Student: What is the target?

Tutor: A DUF5640 domain-containing protein from Bacilli, possibly just one domain of it. The site is formed mainly by strands, with adjoining loops and a helix.

Student: Here is the target: MSCFAFFTIFLLTACGASTQDNLQSQKWNVVATNGEAYTASFGQDTITFTFAGISMGFSYSIDGDVLTMERQDSDEGPISFNIEKNSDEYTFTAQTEDVKDQYGDLTLSEAK

And the starting nanobody, numbered sequentially: EVQLVESGGGLVQAGGSLRLSCVASGITFKYNPIAWYRQPPGNERDWVATIFLGASFSADSVKGRFTVSRDNAKNTLYLQMNSLEPEDTATYYCWDFRNKIWGQGTLVTVSS

Co-folded model of the target and the binder:
């Protein structure tokens, strides 16, 4: 059940869901500034990164233009990105140098 | 041209340990997804372990015994092999997923 958040979409009402809904609607090809490339799938509360049959899961949330994710089996702290939409792509810009060093800035494009 | 060179193989008794190295030349591969494979005598190459997003993933047959790590300053990938068994006897190869190249391999023989 959607709550009342986005009536800027004419007659629709949703709670902060337009970015997350779009990310959830399909798989994404990810290219990172650290040189890695993989695919991403956004579930209800989990992101799955997949590379060569290997899957790595993170819990996540989106608050405004900020995505925060955490590895579920690690003491690694939260991993945060600023989200920017550019036409058909998303750019996730690392909020800290530690995140940028480890994950890079990400460019997400539609997977076909 | 990118070349991968494995080293560190040899003869070791069961229960022993070895550390294999994979050194790249021609490019820096420090963020590439890299895997270790092995080819037992008379068999096909089997996946052993991969490093992805700083985490090590390994096949069930070696889980808990083999660990992949990377030293970016030396452009080197390592495979730490502990509690070796005769079934681990194989030629070990590294594989660079981005450049799609194999190394020449290093032979590991585990005697009982």

Tutor: All structures and binding effects here are computed, not measured. Each step alters the baseline, the best design so far. Swapped residues are the binder's, and their partners are the target's.

Student: What about serine in place of Tyr31, valine in place of Phe52 and methionine in place of Ala55?

Tutor: Tyr31 touches Asn34 and Gly35; Phe52 meets Glu36, Tyr38, Phe49 and Phe51; Ala55 grazes Met56 and Arg71. This scores far below the baseline, with no reliable pose. Losing two rings may be responsible.

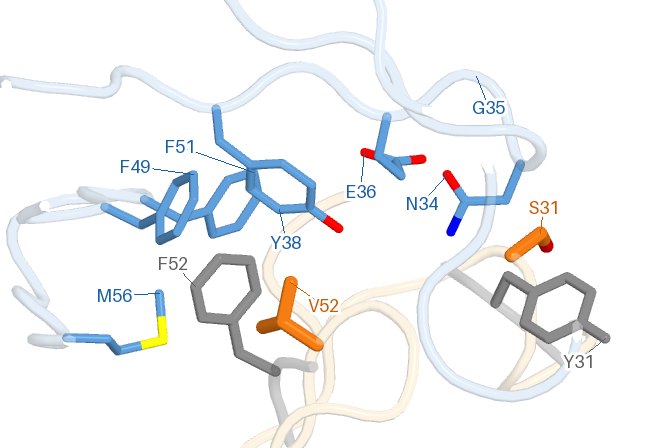
Valine in place of Phe52 and serine in place of Tyr31 near target Asn34, Tyr38 and Phe51, with old side chains gray, new ones orange and target residues blue. Throughout, dashed lines are the polar contacts of just the one model drawn; the text goes by what most predictions agree on, which may be fewer bonds.

Student: Tryptophan in place of Phe52, against that same aromatic patch?

Tutor: It scores far above and becomes the baseline. Trp52 hydrogen-bonds to Glu36, keeps the aromatic contacts and adds target Thr50, Ile54 and Met56, though binder Leu53 loses Phe49. The larger ring probably fills the patch better.

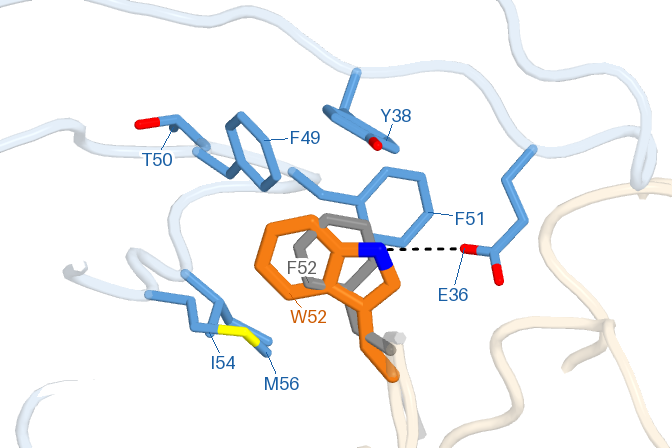
Tryptophan in place of Phe52, with target Glu36, Tyr38, Phe49 and Phe51.

Student: Leucine in place of Phe97?

Tutor: Phe97, in CDR3, rests on Phe51 and Ala52. The swap scores far below. Leucine keeps only Phe51, apparently lacking the ring's reach.

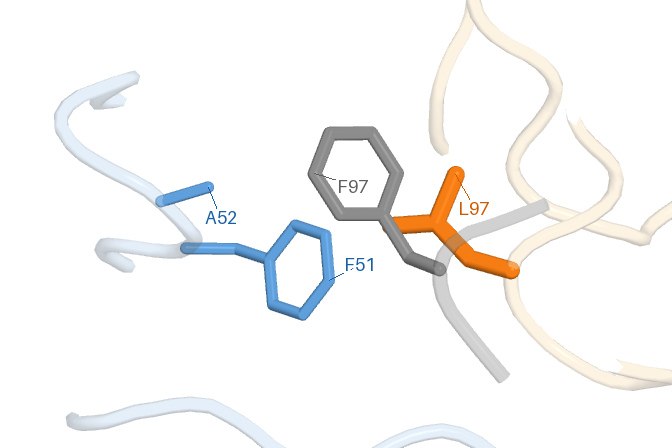
Leucine in place of Phe97, with target Phe51 and Ala52.

Student: And tyrosine in place of Phe97, with those same partners?

Tutor: That scores above the baseline and is kept. Tyr97 touches both residues, so the contacts don't explain the gain.

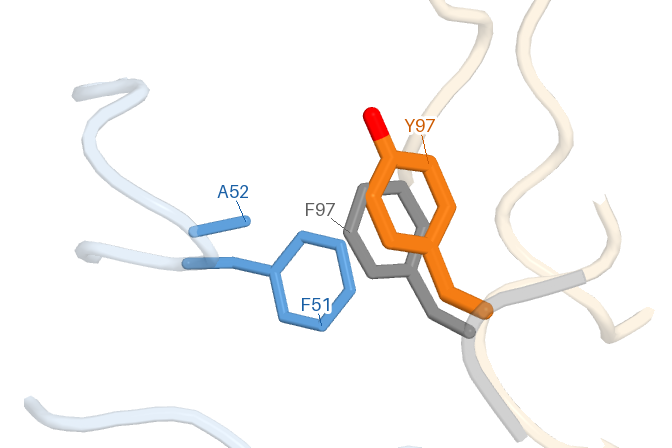
Tyrosine in place of Phe97, beside target Phe51 and Ala52.

Student: Tyrosine in place of Trp52, isoleucine in place of Leu53 and aspartate in place of Arg98?

Tutor: Trp52 covers the aromatic patch and Arg98 touches Gly35. Leu53 meets Glu36, Tyr38, Met56 and Tyr103, its backbone bonding to Arg71 and Gln102. The trio scores far below, without a dependable pose. A smaller ring, or added negative charge near Glu36, could contribute.

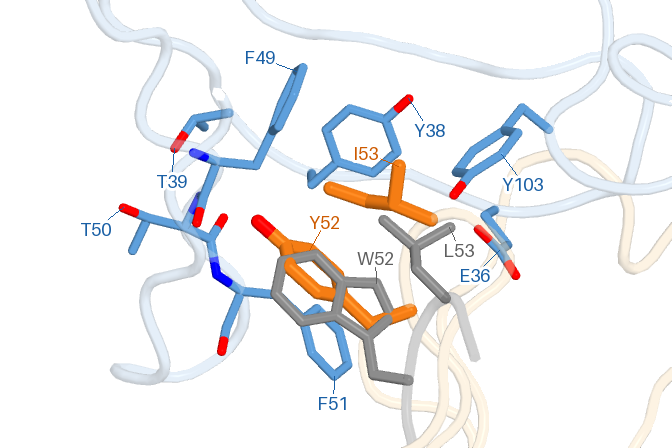
Tyrosine in place of Trp52 and isoleucine in place of Leu53, near target Tyr38, Phe49 and Tyr103.

Student: Isoleucine in place of Tyr31, tyrosine in place of Phe57 and serine in place of Arg98?

Tutor: Tyr31 now touches Asn34 and hydrogen-bonds to Asp101, Phe57 lies on Ile54 and Met56, and Arg98 on Gly35. Together they score far below. The pose is uncertain, and no single swap can be blamed.

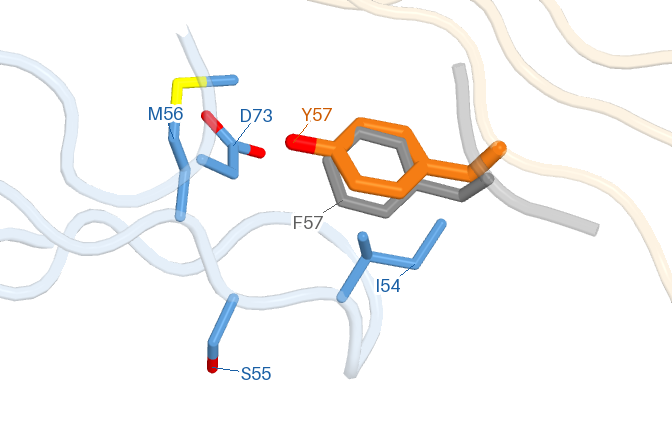
Tyrosine in place of Phe57, with target Ile54, Met56 and Asp73.

Student: Arginine in place of Asn32?

Tutor: Asn32 has no steady partner. This scores about level, so the baseline stays. Arg32 only brushes Glu36, which binder Pro33 now also touches, probably too little to matter.

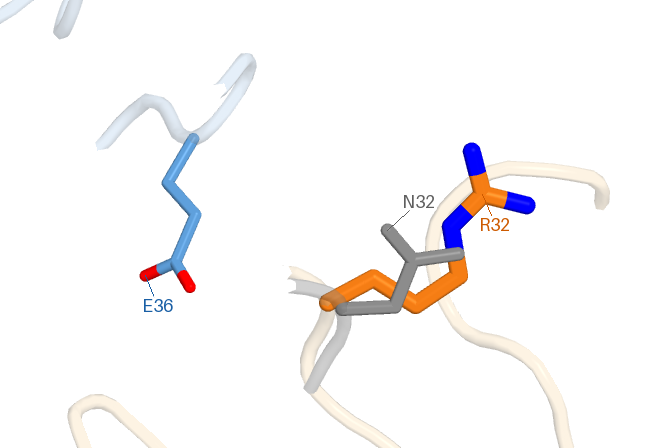
Arginine in place of Asn32, near target Glu36.

Student: Serine in place of Pro33?

Tutor: Pro33 sits against Phe51. The variant scores below the baseline. Serine keeps that contact and hydrogen-bonds to Glu36, but bonds from Tyr31 to Asp101, Trp52 to Glu36 and Leu53 to Arg71 vanish, plausibly outweighing the gain.

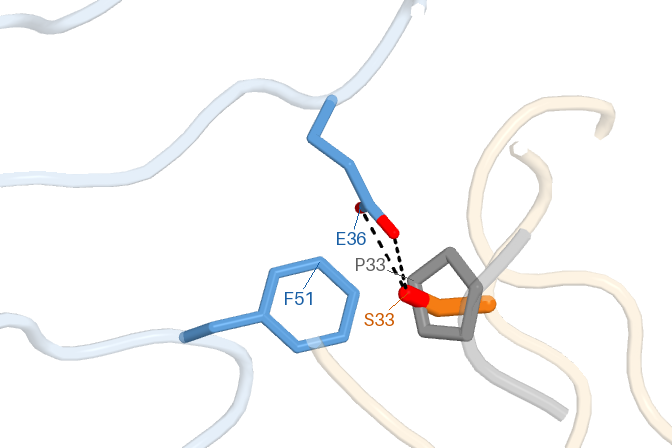
Serine in place of Pro33, with target Glu36 and Phe51.

Student: Histidine in place of Tyr31, arginine in place of Leu53 and lysine in place of Tyr97?

Tutor: Tyr31 bonds to Asp101, Leu53 lies by Tyr38 and Met56, and Tyr97 covers Phe51. This scores far below, and no clear pose emerges. Charges may suit those hydrophobic surfaces poorly.

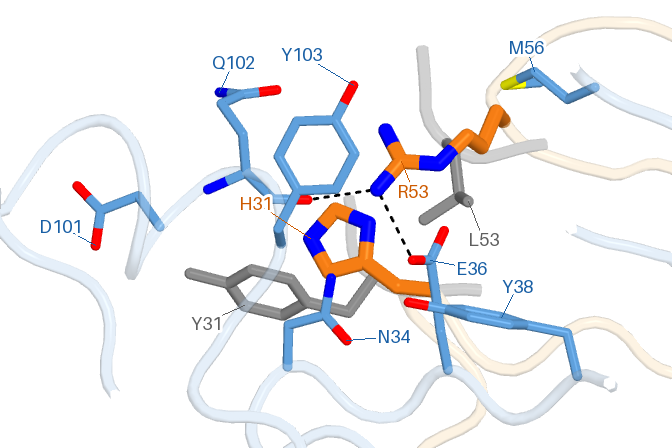
Arginine in place of Leu53 and histidine in place of Tyr31, near target Tyr38, Met56 and Asp101.

Student: Tyrosine in place of Phe57, alone?

Tutor: Phe57 leans on Ile54 and Met56. The swap scores far below. With no trustworthy pose, the contacts can't say why one hydroxyl costs so much.

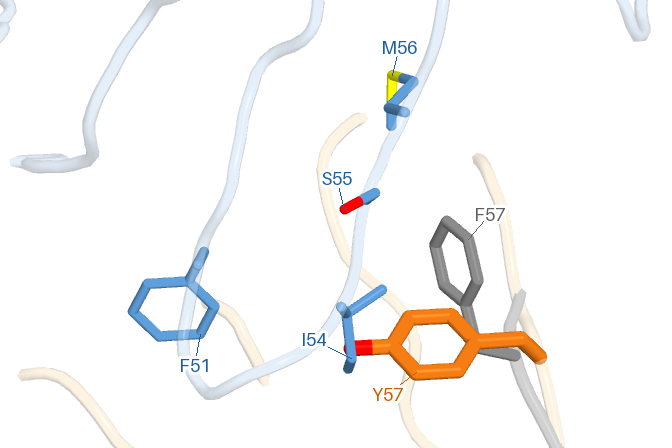
Tyrosine in place of Phe57, overlaid on the earlier pose, with target Ile54 and Met56.

Student: Tryptophan in place of Thr50, glutamate in place of Gly54 and lysine in place of Tyr97?

Tutor: Binder Thr50 touches Ile54, Gly54 skims Arg71 and Gln102, and Tyr97 meets Phe51 and Ala52. The set scores far below, lacking a settled pose. Crowding or the lost ring could be the cause.

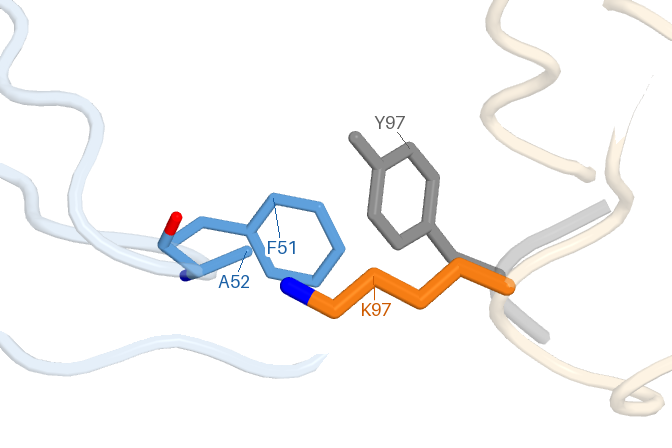
Lysine in place of Tyr97, overlaid on the earlier pose, with target Phe51 and Ala52.

Student: Leucine in place of Phe29, threonine in place of Ser56 and tyrosine in place of Ser58?

Tutor: None has a lasting target contact. The result scores about even and isn't kept. The replacements find no partners either, which likely explains it, although Tyr31 loses Asn34.

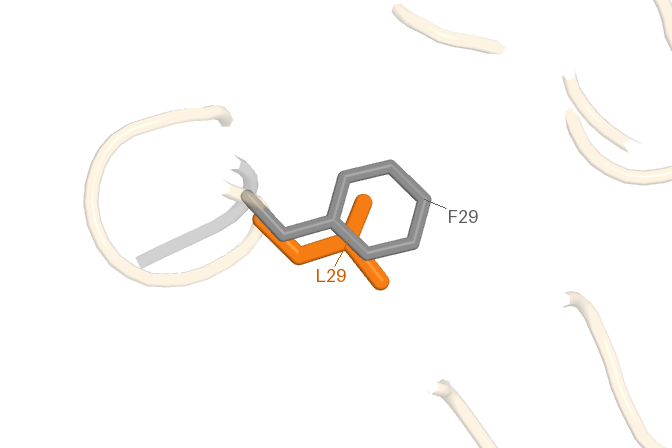
Leucine in place of Phe29, with no target residue close enough to draw.

Student: Valine in place of Tyr97?

Tutor: Tyr97 spans Phe51 and Ala52. Valine scores far below and leaves the pose in doubt. Like leucine, it probably can't replace a broad ring.

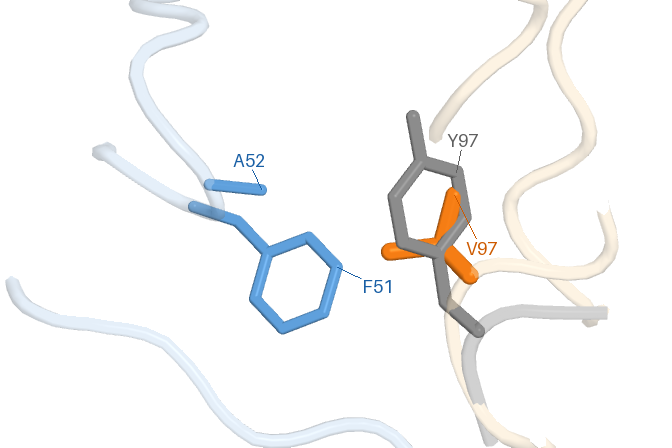
Valine in place of Tyr97, with target Phe51 and Ala52.

Student: Isoleucine in place of Thr50, tyrosine in place of Leu53 and glutamine in place of Gly54?

Tutor: Binder Thr50 meets Ile54, Leu53 lies among Glu36, Tyr38, Met56 and Tyr103, and Gly54 is near Arg71 and Gln102. These score far below. Ile50 adds Phe51 and Tyr53 hydrogen-bonds to Glu36 and Tyr38, but Trp52 loses Ile54. Extra bulk may disturb CDR2's fit.

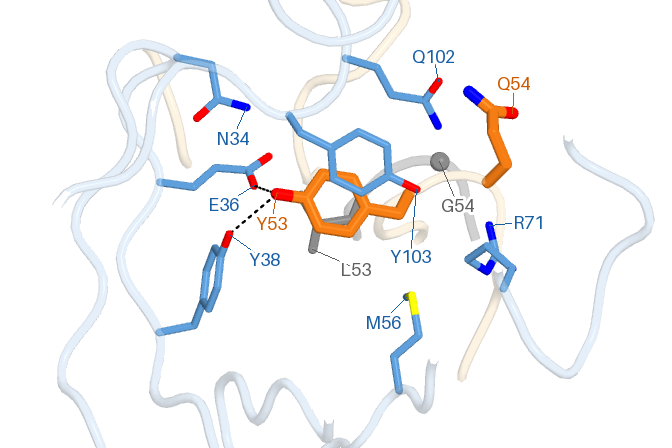
Tyrosine in place of Leu53 and glutamine in place of Gly54, near target Glu36, Tyr38 and Arg71.

Student: Arginine in place of both Tyr31 and Pro33, and leucine in place of Phe57?

Tutor: Tyr31 contacts Asn34 and Asp101, Pro33 meets Phe51, and Phe57 covers Ile54 and Met56. The combination scores far below, with no convincing pose. Disrupted hydrophobic packing is one possible reason.

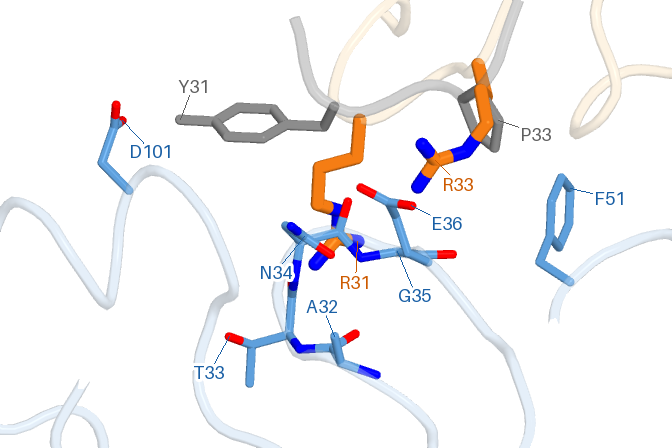
Arginine in place of Pro33 and Tyr31, overlaid on the earlier pose, near target Glu36, Phe51 and Asp101.

Student: Tryptophan in place of Gly54?

Tutor: Gly54 just reaches Arg71 and Gln102. Tryptophan scores far below, and its pose is unreliable. The loop may need glycine's small size or backbone freedom.

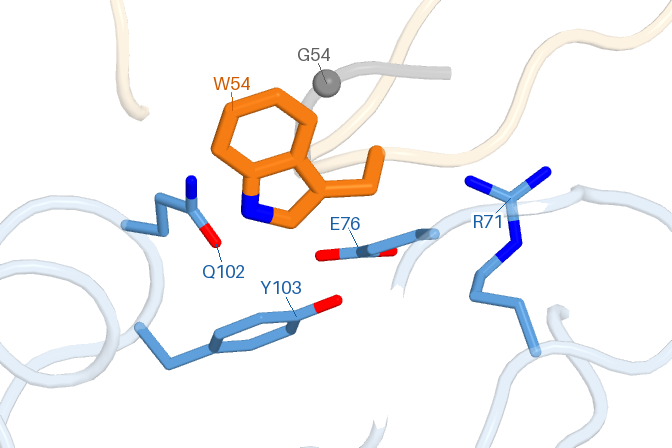
Tryptophan in place of Gly54, with target Arg71, Gln102 and Tyr103.

Student: Arginine in place of Tyr31, glutamine in place of Leu53 and tyrosine in place of Phe57?

Tutor: Tyr31 bonds to Asp101, Leu53 packs by Tyr38, and Phe57 by Ile54 and Met56. This scores far below. Arg31 forms a salt bridge with Asp101, while Gln53 hydrogen-bonds to Glu36 and Tyr57 to Asp73. However, Gln53 loses Tyr38, and Trp52 loses target Thr50 and Ile54. The polar gains seemingly don't repay the lost packing.

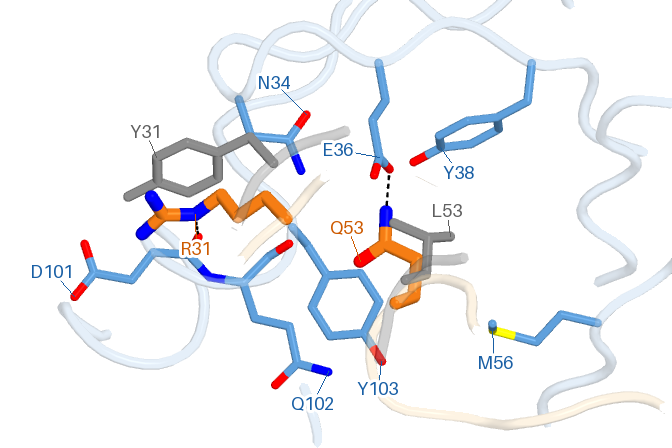
Glutamine in place of Leu53 and arginine in place of Tyr31, near target Glu36, Tyr38 and Asp101.

Student: Asparagine in place of Tyr31, arginine in place of Asn32 and serine in place of Pro33?

Tutor: Tyr31 contacts Asn34 and Asp101, Asn32 has no steady partner, and Pro33 touches Phe51. This scores above the baseline and replaces it. Asn31 hydrogen-bonds to Asp101's backbone. Glu36 loses Trp52 and Leu53 but bonds to Ser33's side chain and backbone and forms a salt bridge with Arg98. Leu53 regains Phe49 while losing its Arg71 bond. Neither Arg32 nor Ser33 helps alone, so the gain may come from Asn31 or the combination.

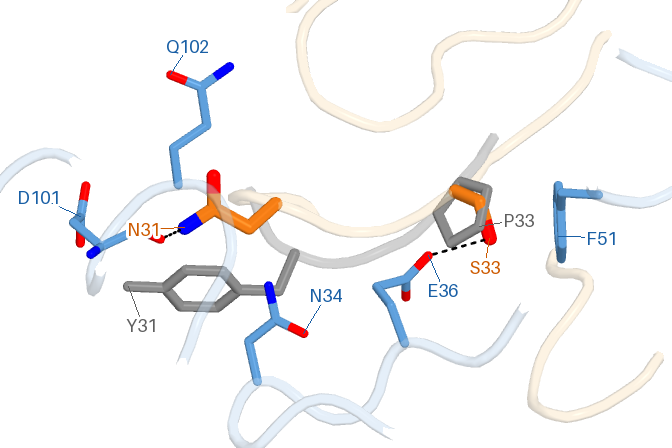
Asparagine in place of Tyr31 and serine in place of Pro33, near target Glu36, Phe51 and Asp101.

Student: Which design is best overall?

Tutor: That one, carrying Asn31, Arg32, Ser33, Trp52 and Tyr97. It scores far above the start, with a confidently predicted interface: EVQLVESGGGLVQAGGSLRLSCVASGITFKNRSIAWYRQPPGNERDWVATIWLGASFSADSVKGRFTVSRDNAKNTLYLQMNSLEPEDTATYYCWDYRNKIWGQGTLVTVSS

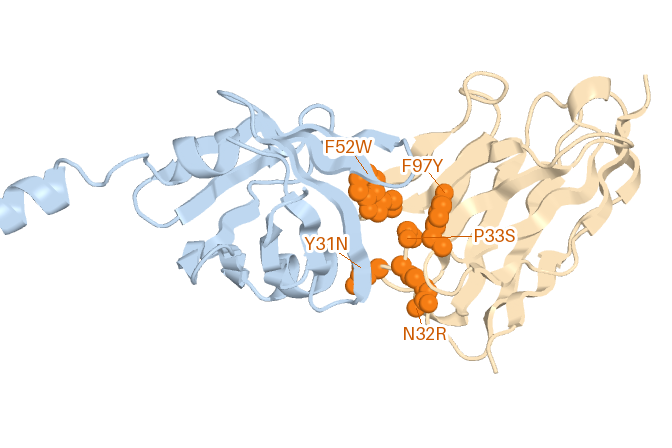
The final complex, target pale blue and binder pale orange, with changed side chains as orange spheres.

Student: So what does this target want?

Tutor: The predictions favor a hydrophobic center with polar edges. On the binder, that means tryptophan at 52 over target Tyr38, Phe49 and Phe51, with Leu53 alongside, and an aromatic ring at 97, preferably tyrosine, against Phe51 and Ala52. Binder Trp47, Thr50 and Phe57 cover target Ile54. At the edges, binder Ser33 and Arg98 engage Glu36, while Lys30 and Asn31 engage Asp101. The predictions argue against aliphatic residues at 97, bulk at 54, tyrosine at 57, and polar bonds bought at the cost of central packing.